The nanobody in this lesson covers a mixed surface on a DUF4160 domain-containing protein from Rhodoplanes serenus: a helical face bearing charged and hydrophobic side chains, neighbouring loops, and the acidic tail of the chain. All structures and verdicts on binding come from computed models of the interface, and none has been tested by experiment.

The target sequence: MPTIAYFLGLSVRMFFNGHEPPHVHVRHQGFRARVMIADGAIIDGHLPPTVARILRDWTALRRDALMRNWQAAREEAPLEFIGGLEDD

The starting nanobody: QVQLQESGGGLVQPGGSLRLSCAASGLTFKIVLMSWYRQAPGKERELVATTTGSGRSTQYADSVKGRFTISRDNAKNTVSLQMNSLKPEDTAVYYCNLIERGGGTLGEYWGQGTQVTVSS

Folding the sequences together gives this model.
């Protein structure tokens, strides 16, 4: 499961051949969640409120790139690293 | 304690402009994000624009791209939102948001909000 983004201590990963609906796996400081690409909502797991809001906003800003990776993952093609919300 | 002071809201006609400003004080850690959110009556608070601590990277909600510009004055710890070509749909309370990071932990702070009303 490759990491497709890392920023502000959030790690975002995507499975190849993941089940619908399109989603990512997120980790932050021992918390973990599955998050829908369509609206950034938590499918299961838990993230602290500030982290959840940052992720929801980032998901909206990067939705097209996330969906391109989702399509590539279903085809077992290489995934692209997606920019976060911080300098460096 | 970190405090955010917003200014620049008001009443404006459609097609008009406003400039919002937010000054941060009491910072202890590194600013990693400064953002503007808005909340219209009966709606959830939504991201409008965000910039990084350096101000070099900016992102915008699709609904405001090309009309709004976020900018940051790093020397004064301020963030501004230039709002041009305003529409009635832009009517909302606008909130400044700041994320600072120390020791791996994120600290979040909000301003009190400033009303923007776009009406004939």
């Amino acid at each position: 499961m490759p990491t497709i983004a890392y920023f502000l201590g959030l790690s975002v990963r995507m499975f190849f051949n993941g089940h619908e609906p399109p989603h990512v796996h997120v980790r932050h400081q021992g918390f973990r969640a599955r998050v829908m690409i369509a609206d950034g909502a938590i499918i299961d797991g838990h993230l602290p409120p500030t982290v959840a809001r940052i992720l929801r906003d980032w998901t909206a800003l990067r939705r097209d790139a996330l969906m391109r990776n989702w399509q590539a993952a279903r085809e077992e093609a290489p995934l692209e690293f997606i920019g976060g919300l911080e300098d460096d | 304690q970190v405090q955010l002071q917003e200014s620049g809201g008001g009443l404006v006609q459609p097609g008009g402009s406003l400039r919002l400003s937010c000054a941060a004080s009491g910072l202890t850690f590194k600013i990693v994000l400064m953002s503007w959110y808005r909340q219209a009556p009966g709606k959830e608070r939504e991201l409008v624009a965000t910039t990084t601590g350096s101000g070099r990277s900016t992102q915008y909600a699709d609904s405001v791209k090309g009309r709004f510009t976020i900018s940051r004055d790093n020397a004064k710890n301020t963030v501004s939102l230039q709002m041009n070509s305003l529409k009635p749909e832009d009517t909302a309370v606008y909130y400044c948001n700041l994320i600072e990071r120390g020791g791996g932990t994120l600290g979040e702070y909000w301003g009190q909000g400033t009303q923007v009303t776009v009406s004939s």

Residues are numbered sequentially along each chain, without an antibody numbering scheme. At the outset, the nanobody's CDR1 rests on the target's Leu8 and Leu85, and CDR2 reaches the tail at Glu86 and Asp87. The framework and CDR3 cover the target's helical face from Thr50 to Leu61. Each step makes substitutions in the baseline, the best design so far, and is judged against it.

Problem: What does K30S/T50S do, shortening a side chain in CDR1 and another in CDR2?

Solution: It is predicted to bind far worse. Position 30 makes no stable contact either way, while the nanobody's position 50 trades a graze of the target's Leu61 for one of Asp57. The whole nanobody shifts, pulling its Tyr37 and Leu47 off that aspartate and its Leu33 off the target's Leu8. New packing elsewhere apparently cannot compensate.

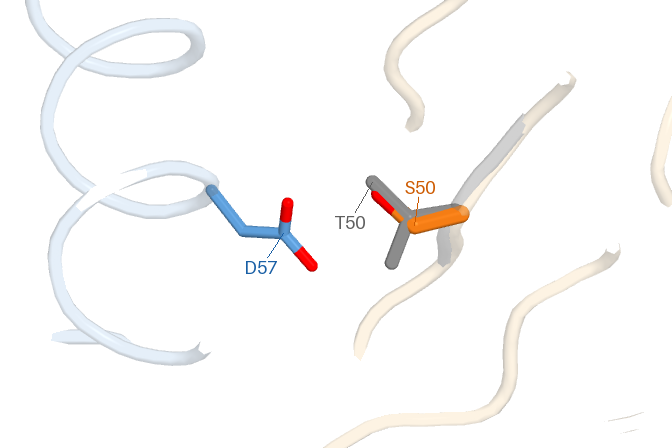
T50S near the target's Asp57, with the old binder overlaid on the new pose, the old side chain gray, the new one orange and target residues blue. Here and below, any dashes link polar atoms that lie close in one sampled model; the description keeps to bonds found in a majority of the models.

Problem: How does G53A/Q59I/R101K, spanning CDR2 and CDR3, fare?

Solution: It ranks lower. Ala53 loses glycine's faint contact with the target's Asp87, while Lys101 preserves arginine's contacts. Ile59 packs against the target's Asp57, Ala60 and Leu61 but cannot supply glutamine's hydrogen bond to Arg62. The pose moves, and the nanobody's Tyr37 again leaves the target's Asp57, which may contribute to the decline.

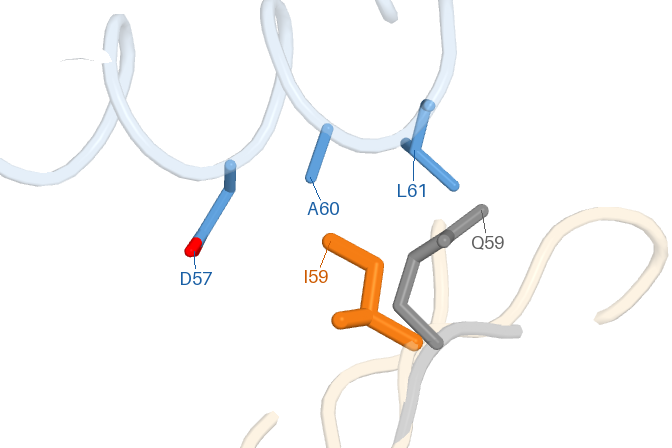
Q59I beside the target's Asp57, Ala60 and Leu61, with the old binder overlaid on the new pose.

Problem: What follows from R101S/G104L, both in CDR3?

Solution: The predicted effect is strongly negative. Short, neutral Ser101 loses the salt bridge to the target's Glu86 and only brushes Leu8. Leu104 lacks glycine's backbone hydrogen bond to the target's Gln29. The nanobody also shifts, and its framework loses packing on the target's Asp57, so the damage seems to spread beyond the loop.

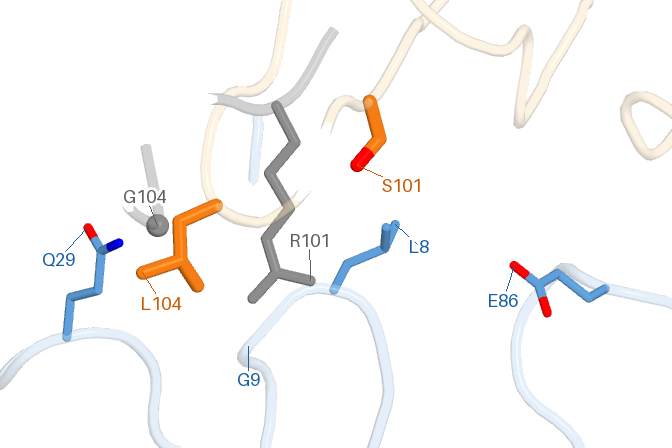
R101S/G104L with the target's Leu8, Gln29 and Glu86.

Problem: Where does G53S/S57N, within CDR2, rank?

Solution: It ranks higher and becomes the baseline. Ser53 makes no lasting contact, but Asn57, unlike the serine before it, hydrogen-bonds to the target's backbone at Gly84 and Glu86. An amide can both donate and accept hydrogen bonds, which suits exposed backbone. This plausibly outweighs the loss of the nanobody's Ser54 backbone bond to Asp87 and its Leu106 packing on Leu8.

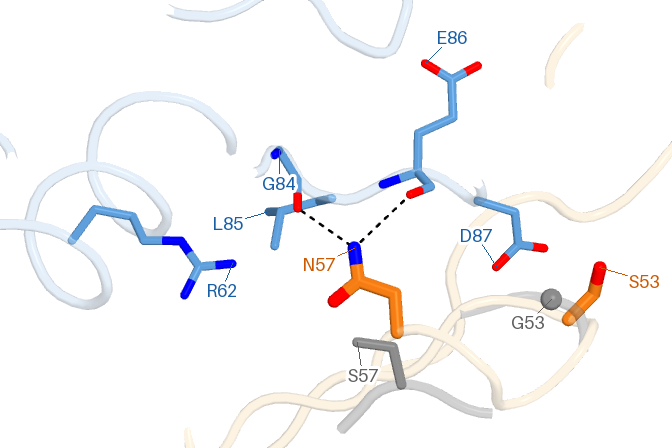
G53S/S57N alongside the target's tail from Gly84 to Asp87.

Problem: What comes of T50W/G104T, which enlarges residues in CDR2 and CDR3?

Solution: It underperforms badly in silico. Trp50 packs against the target's Leu61 and Leu85, where threonine only grazed the latter. Thr104 keeps the backbone bond to the target's Gln29 and adds packing and further hydrogen bonding. The nanobody's Gln59 loses Leu61, perhaps crowded by tryptophan, but the contacts hardly explain so large a drop.

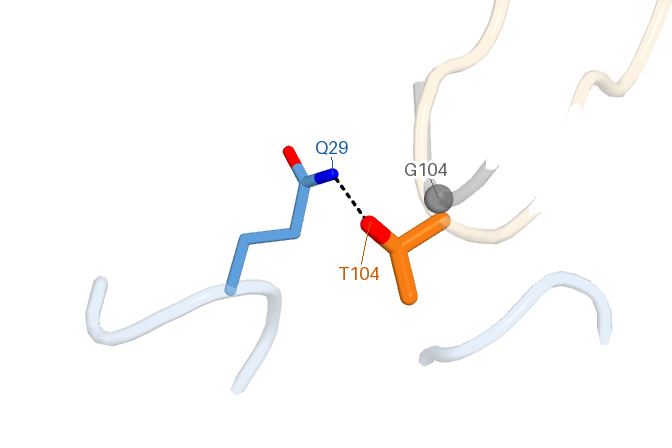
G104T next to the target's Gln29.

Problem: How does the design respond to S54D/R101P, in CDR2 and CDR3?

Solution: The pair is predicted to be very damaging, leaving no reliable model of the complex. Asp54 puts a negative charge where serine bonded to the target's acidic Asp87. Pro101 constrains the loop and removes the arginine that met the target's Leu8 and Glu86. Either could be responsible.

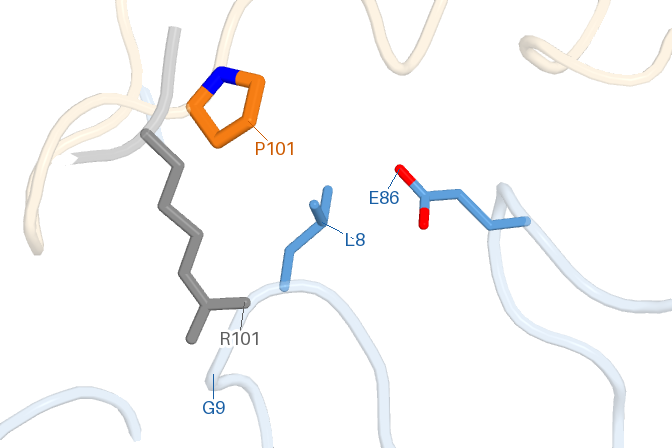
R101P with the target's Leu8, Gly9 and Glu86.

Problem: What is the effect of T28I/T52S, in CDR1 and CDR2?

Solution: The design is predicted to bind better, and both substitutions are kept. Position 28 has no regular partner before or after. Ser52 retains threonine's packing on the target's Glu86 and Asp87 and its hydrogen bond to the latter. Nearby, the nanobody's Ser53 and the backbone of Ser54 gain bonds to Asp87, and Asn57 adds one to the backbone of the target's Leu85. Losing a methyl group may let CDR2 settle against the tail.

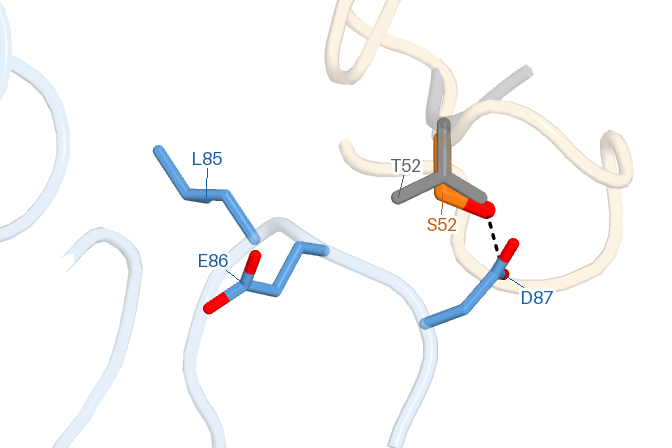
T52S beside the target's Leu85, Glu86 and Asp87.

Problem: What happens with S52Y/N97D, in CDR2 and CDR3?

Solution: It ranks far lower, and no trustworthy pose emerges. Tyrosine's ring may not fit where Ser52 nestled against the target's Glu86 and Asp87. Asp97 replaces an asparagine that only skimmed the target's Arg53. This step alone cannot separate their effects.

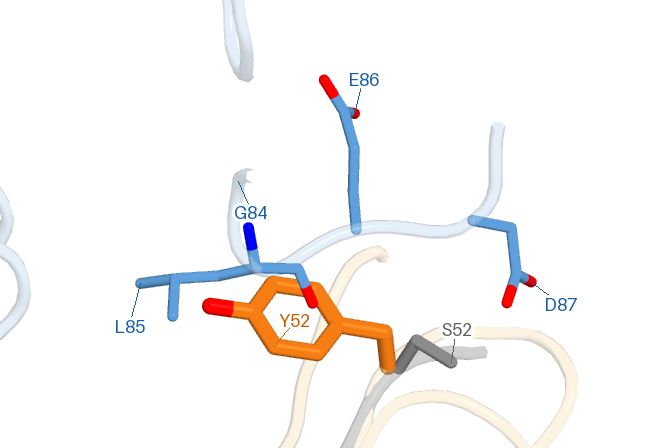
S52Y overlaid on the earlier pose, by the target's Gly84 to Asp87.

Problem: How does CDR2 take the larger side chains of S53Y/N57R?

Solution: They are predicted to be tolerated, and the baseline stays. Tyr53 bonds to the target's Asp87 through its backbone in place of serine's side chain. Arg57 gives up asparagine's bonds to the target's Gly84 and Leu85 but keeps the one to Glu86 and forms a salt bridge with Asp88. On this acidic tail, the exchange appears roughly even.

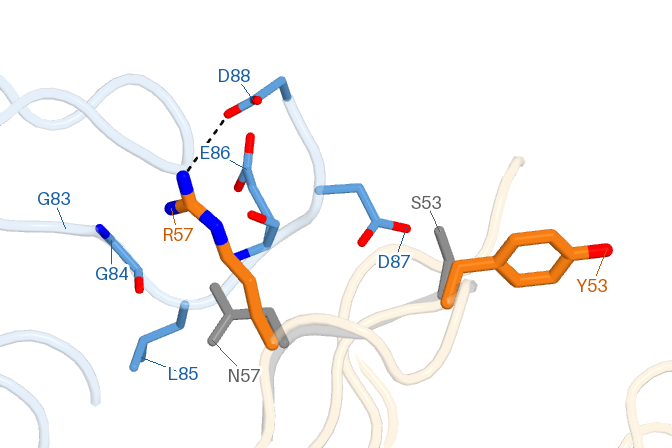
S53Y/N57R along the target's tail from Gly83 to Asp88.

Problem: What does I99Y/L106E do in CDR3?

Solution: It is predicted to bind much worse, with no dependable placement on the target. Ile99 packed on the target's Ile54, and Leu106 lay lightly against Leu8, Val51 and Ile54. A bulky ring and a carboxylate may both be poor partners for this hydrophobic patch.

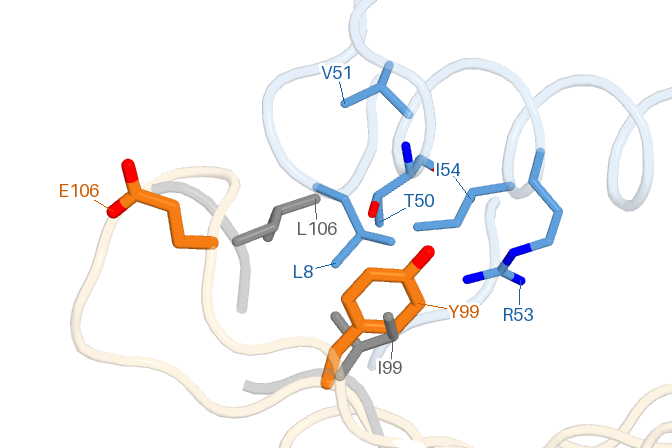
I99Y/L106E overlaid on the earlier pose, near the target's Leu8, Val51 and Ile54.

Problem: How does N97D/T105Y, also in CDR3, compare?

Solution: It ranks about level and is not kept. Asp97 turns a glancing contact with the target's Arg53 into a salt bridge, with no evident net benefit. Tyr105, like threonine, only brushes the target's Gln29. Since Asp97 is accepted here, Tyr52 is the likelier cause of the S52Y/N97D result.

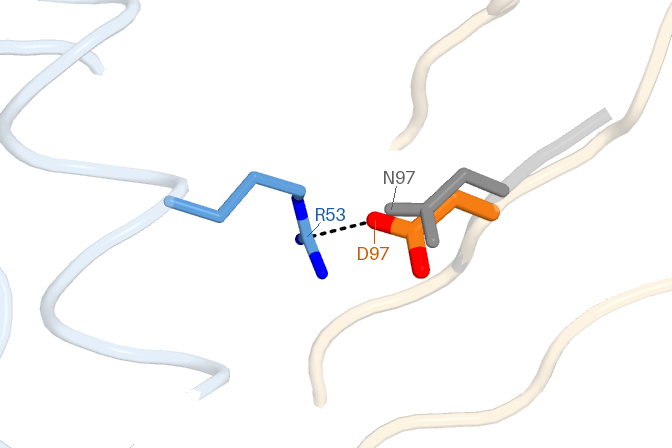
N97D facing the target's Arg53.

Problem: What results from N57K/G104S/E108Y, across CDR2 and CDR3?

Solution: The predicted effect is large and negative. Lys57 loses asparagine's hold on the tail, while Ser104 preserves the backbone bond to the target's Gln29. Tyr108 packs along the target's helix and bonds to Asp57, but forfeits glutamate's hydrogen bond to Thr50 and salt bridge with Arg53. The nanobody's Tyr37 also leaves that arginine. Weakening two separate anchors probably outweighs the new contacts.

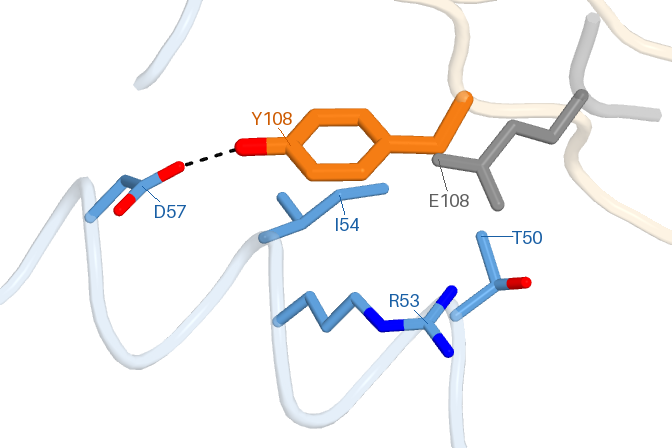
E108Y against the target's Thr50, Arg53, Ile54 and Asp57.

Problem: How does G104N/T105R/E108D, all in CDR3, perform?

Solution: It outperforms the baseline in silico and replaces it. Asn104 maintains the backbone bond to the target's Gln29, which Arg105, like threonine, merely grazes. Asp108 keeps glutamate's contacts with the target's Thr50 and Arg53, and the nanobody's Asn97 gains a hydrogen bond to that arginine. The shorter acid may organize this polar cluster better, though no substitution can be credited alone. The nanobody's Arg101 now lacks its salt bridge to the target's Glu86.

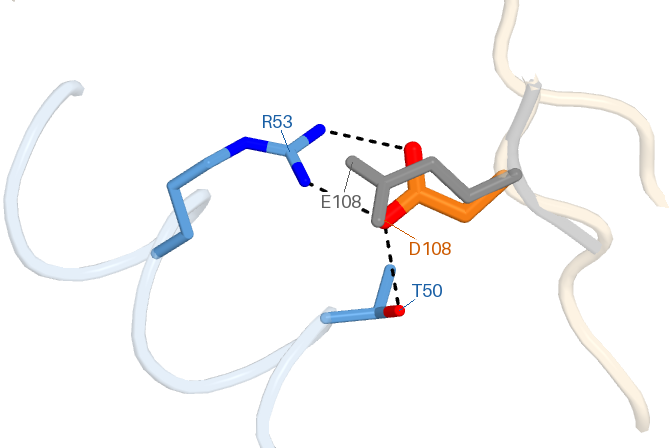
E108D with the target's Thr50 and Arg53.

Problem: What do the hydrophobic substitutions Q59M/R101L do in CDR2 and CDR3?

Solution: The predicted effect is neutral, so the baseline stands. Met59 keeps glutamine's packing on the target's Leu61 and also reaches Leu85, while Leu101 loses arginine's contact with Leu8. The nanobody's Ser53 gains bonds to the target's Glu86. Gains and losses may simply cancel.

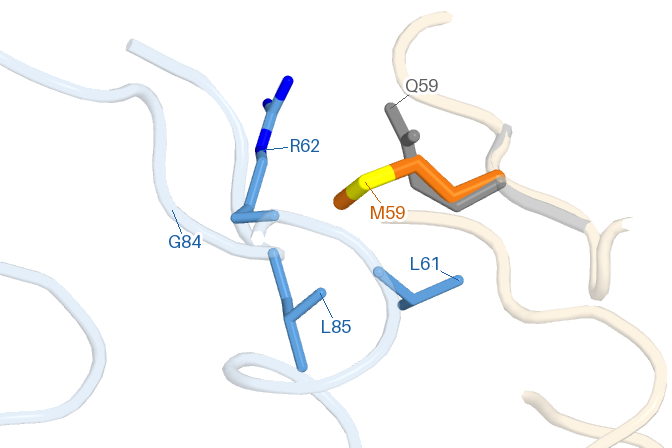
Q59M near the target's Leu61, Arg62 and Leu85.

Problem: Where does S54H/I99L, in CDR2 and CDR3, place?

Solution: It ranks about the same and is set aside. His54 preserves serine's hydrogen bonds to the target's Asp87 and adds packing. Leu99 still covers the target's Ile54 and extends to Leu8, although the nanobody's Leu33 leaves Leu8. Both replacements seem to fill the existing roles.

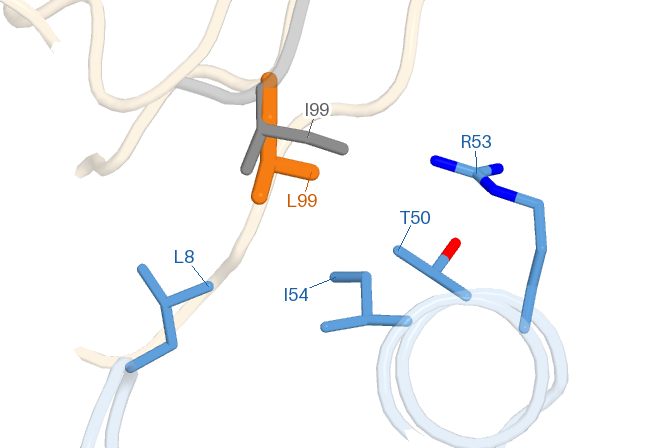
I99L beside the target's Leu8 and Ile54.

Problem: What is the outcome of S52G/Q59R, within CDR2?

Solution: It underperforms in silico. Gly52 has no hydroxyl to bond to the target's Asp87 and makes only faint contact with the tail. Arg59 still packs on the target's Leu61 but brings positive charge close to Arg62. The missing bond and the repulsion could each contribute.

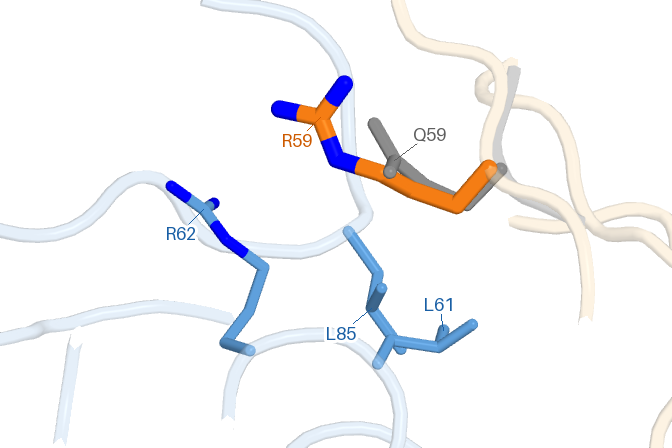
Q59R near the target's Leu61 and Arg62.

Problem: How do S53Y/R101L, each seen earlier, behave together?

Solution: They are predicted to be tolerated, leaving the baseline unchanged. Tyr53 loses serine's hydrogen bond to the target's Asp87, and Leu101 again loses Leu8, while the nanobody's Leu33 gains packing on Glu86. Neither original side chain appears essential in this baseline.

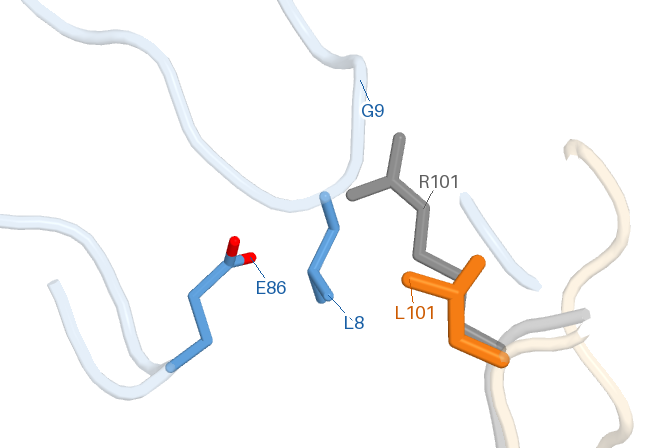
R101L with the target's Leu8, Gly9 and Glu86.

Problem: What does S52R/Q59L bring to CDR2?

Solution: The pair is predicted to be severely damaging. Arg52 replaces serine's hydrogen bond to the target's Asp87 with a salt bridge, and Leu59 packs on Arg62 as well as Leu61. However, the nanobody's Asn57 loses its bonds to the target's Gly84 and Leu85, and Leu33 leaves Leu8. Arginine's bulk may disturb the fit despite its complementary charge.

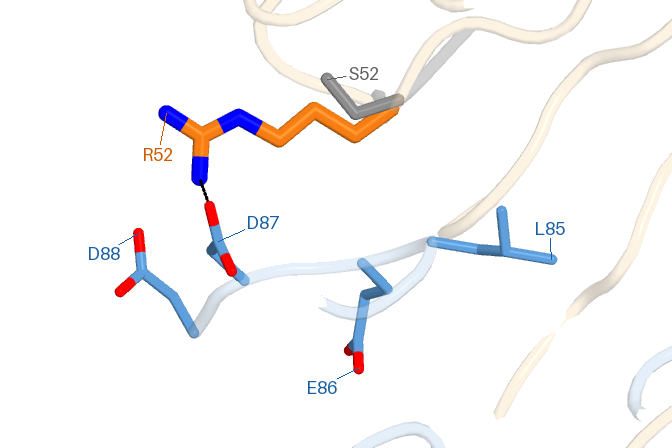
S52R beside the target's tail from Leu85 to Asp88.

Problem: How does S53T/Q59E, in the same loop, fare?

Solution: It ranks alongside the baseline and is not adopted. Thr53 bonds to the target's Asp87 through its backbone instead of its side chain. Glu59 retains the target's Leu61 and forms a salt bridge with Arg62, and Arg101 regains its bridge to Glu86. These may offset Asn57 losing the target's Gly84 and Leu85, a loss that therefore cannot by itself explain the S52R/Q59L result.

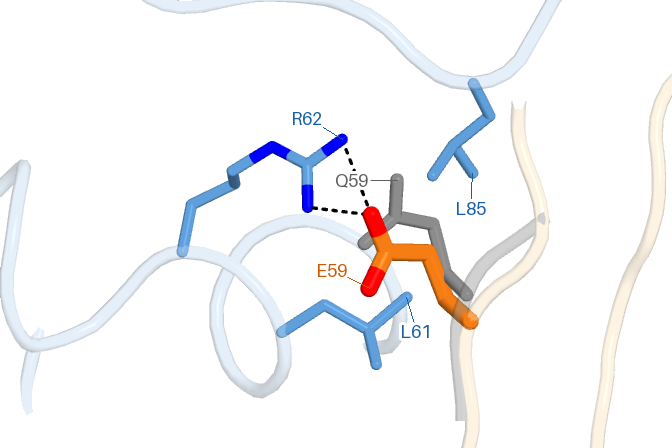
Q59E near the target's Leu61 and Arg62.

The best design overall carries T28I/T52S/G53S/S57N/G104N/T105R/E108D. It ranks far higher than the start, and its interface is predicted with confidence.

Its sequence: QVQLQESGGGLVQPGGSLRLSCAASGLIFKIVLMSWYRQAPGKERELVATTSSSGRNTQYADSVKGRFTISRDNAKNTVSLQMNSLKPEDTAVYYCNLIERGGNRLGDYWGQGTQVTVSS

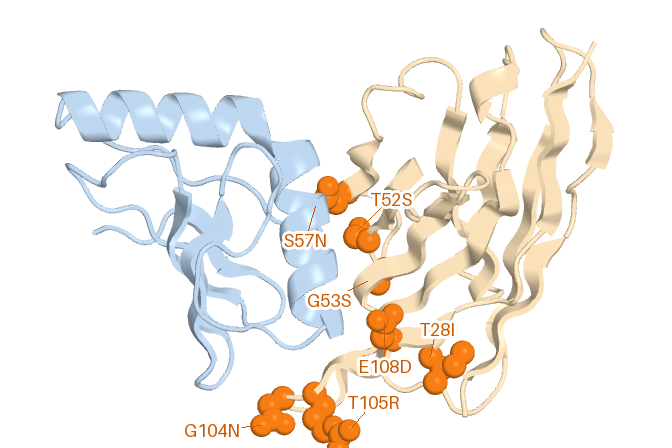
The final complex, with the target pale blue, the nanobody pale orange and side chains that differ from the start as orange spheres.

What does this target want from a binder? Along its acidic tail, the predictions favor compact hydrogen-bonding side chains: serine at nanobody position 52, serine or histidine at 54 for the target's Asp87, and asparagine at 57 for its exposed backbone. Position 53 accepts more variety.

On the helical face, they favor an acid at nanobody position 108 for the target's Thr50 and Arg53, supported by Asn97, Tyr37 and Trp110. The nanobody's Tyr37 and Leu47 cover the target's Asp57, and position 59 lies on Leu61, where glutamine, methionine and glutamate all serve. The target's Leu8 and Ile54 suit aliphatic partners, supplied by the nanobody's Val32, Leu33, Ile99 and Leu106.

The predictions disfavor bulk or glycine at nanobody position 52, negative charge facing the target's Asp87, positive charge beside its Arg62, and charge or large rings against its hydrophobic patch. Both replacements of the nanobody's Thr50 also appear in much poorer designs. These cautions are inferences from combined substitutions, and added packing or a new salt bridge does not by itself improve predicted binding.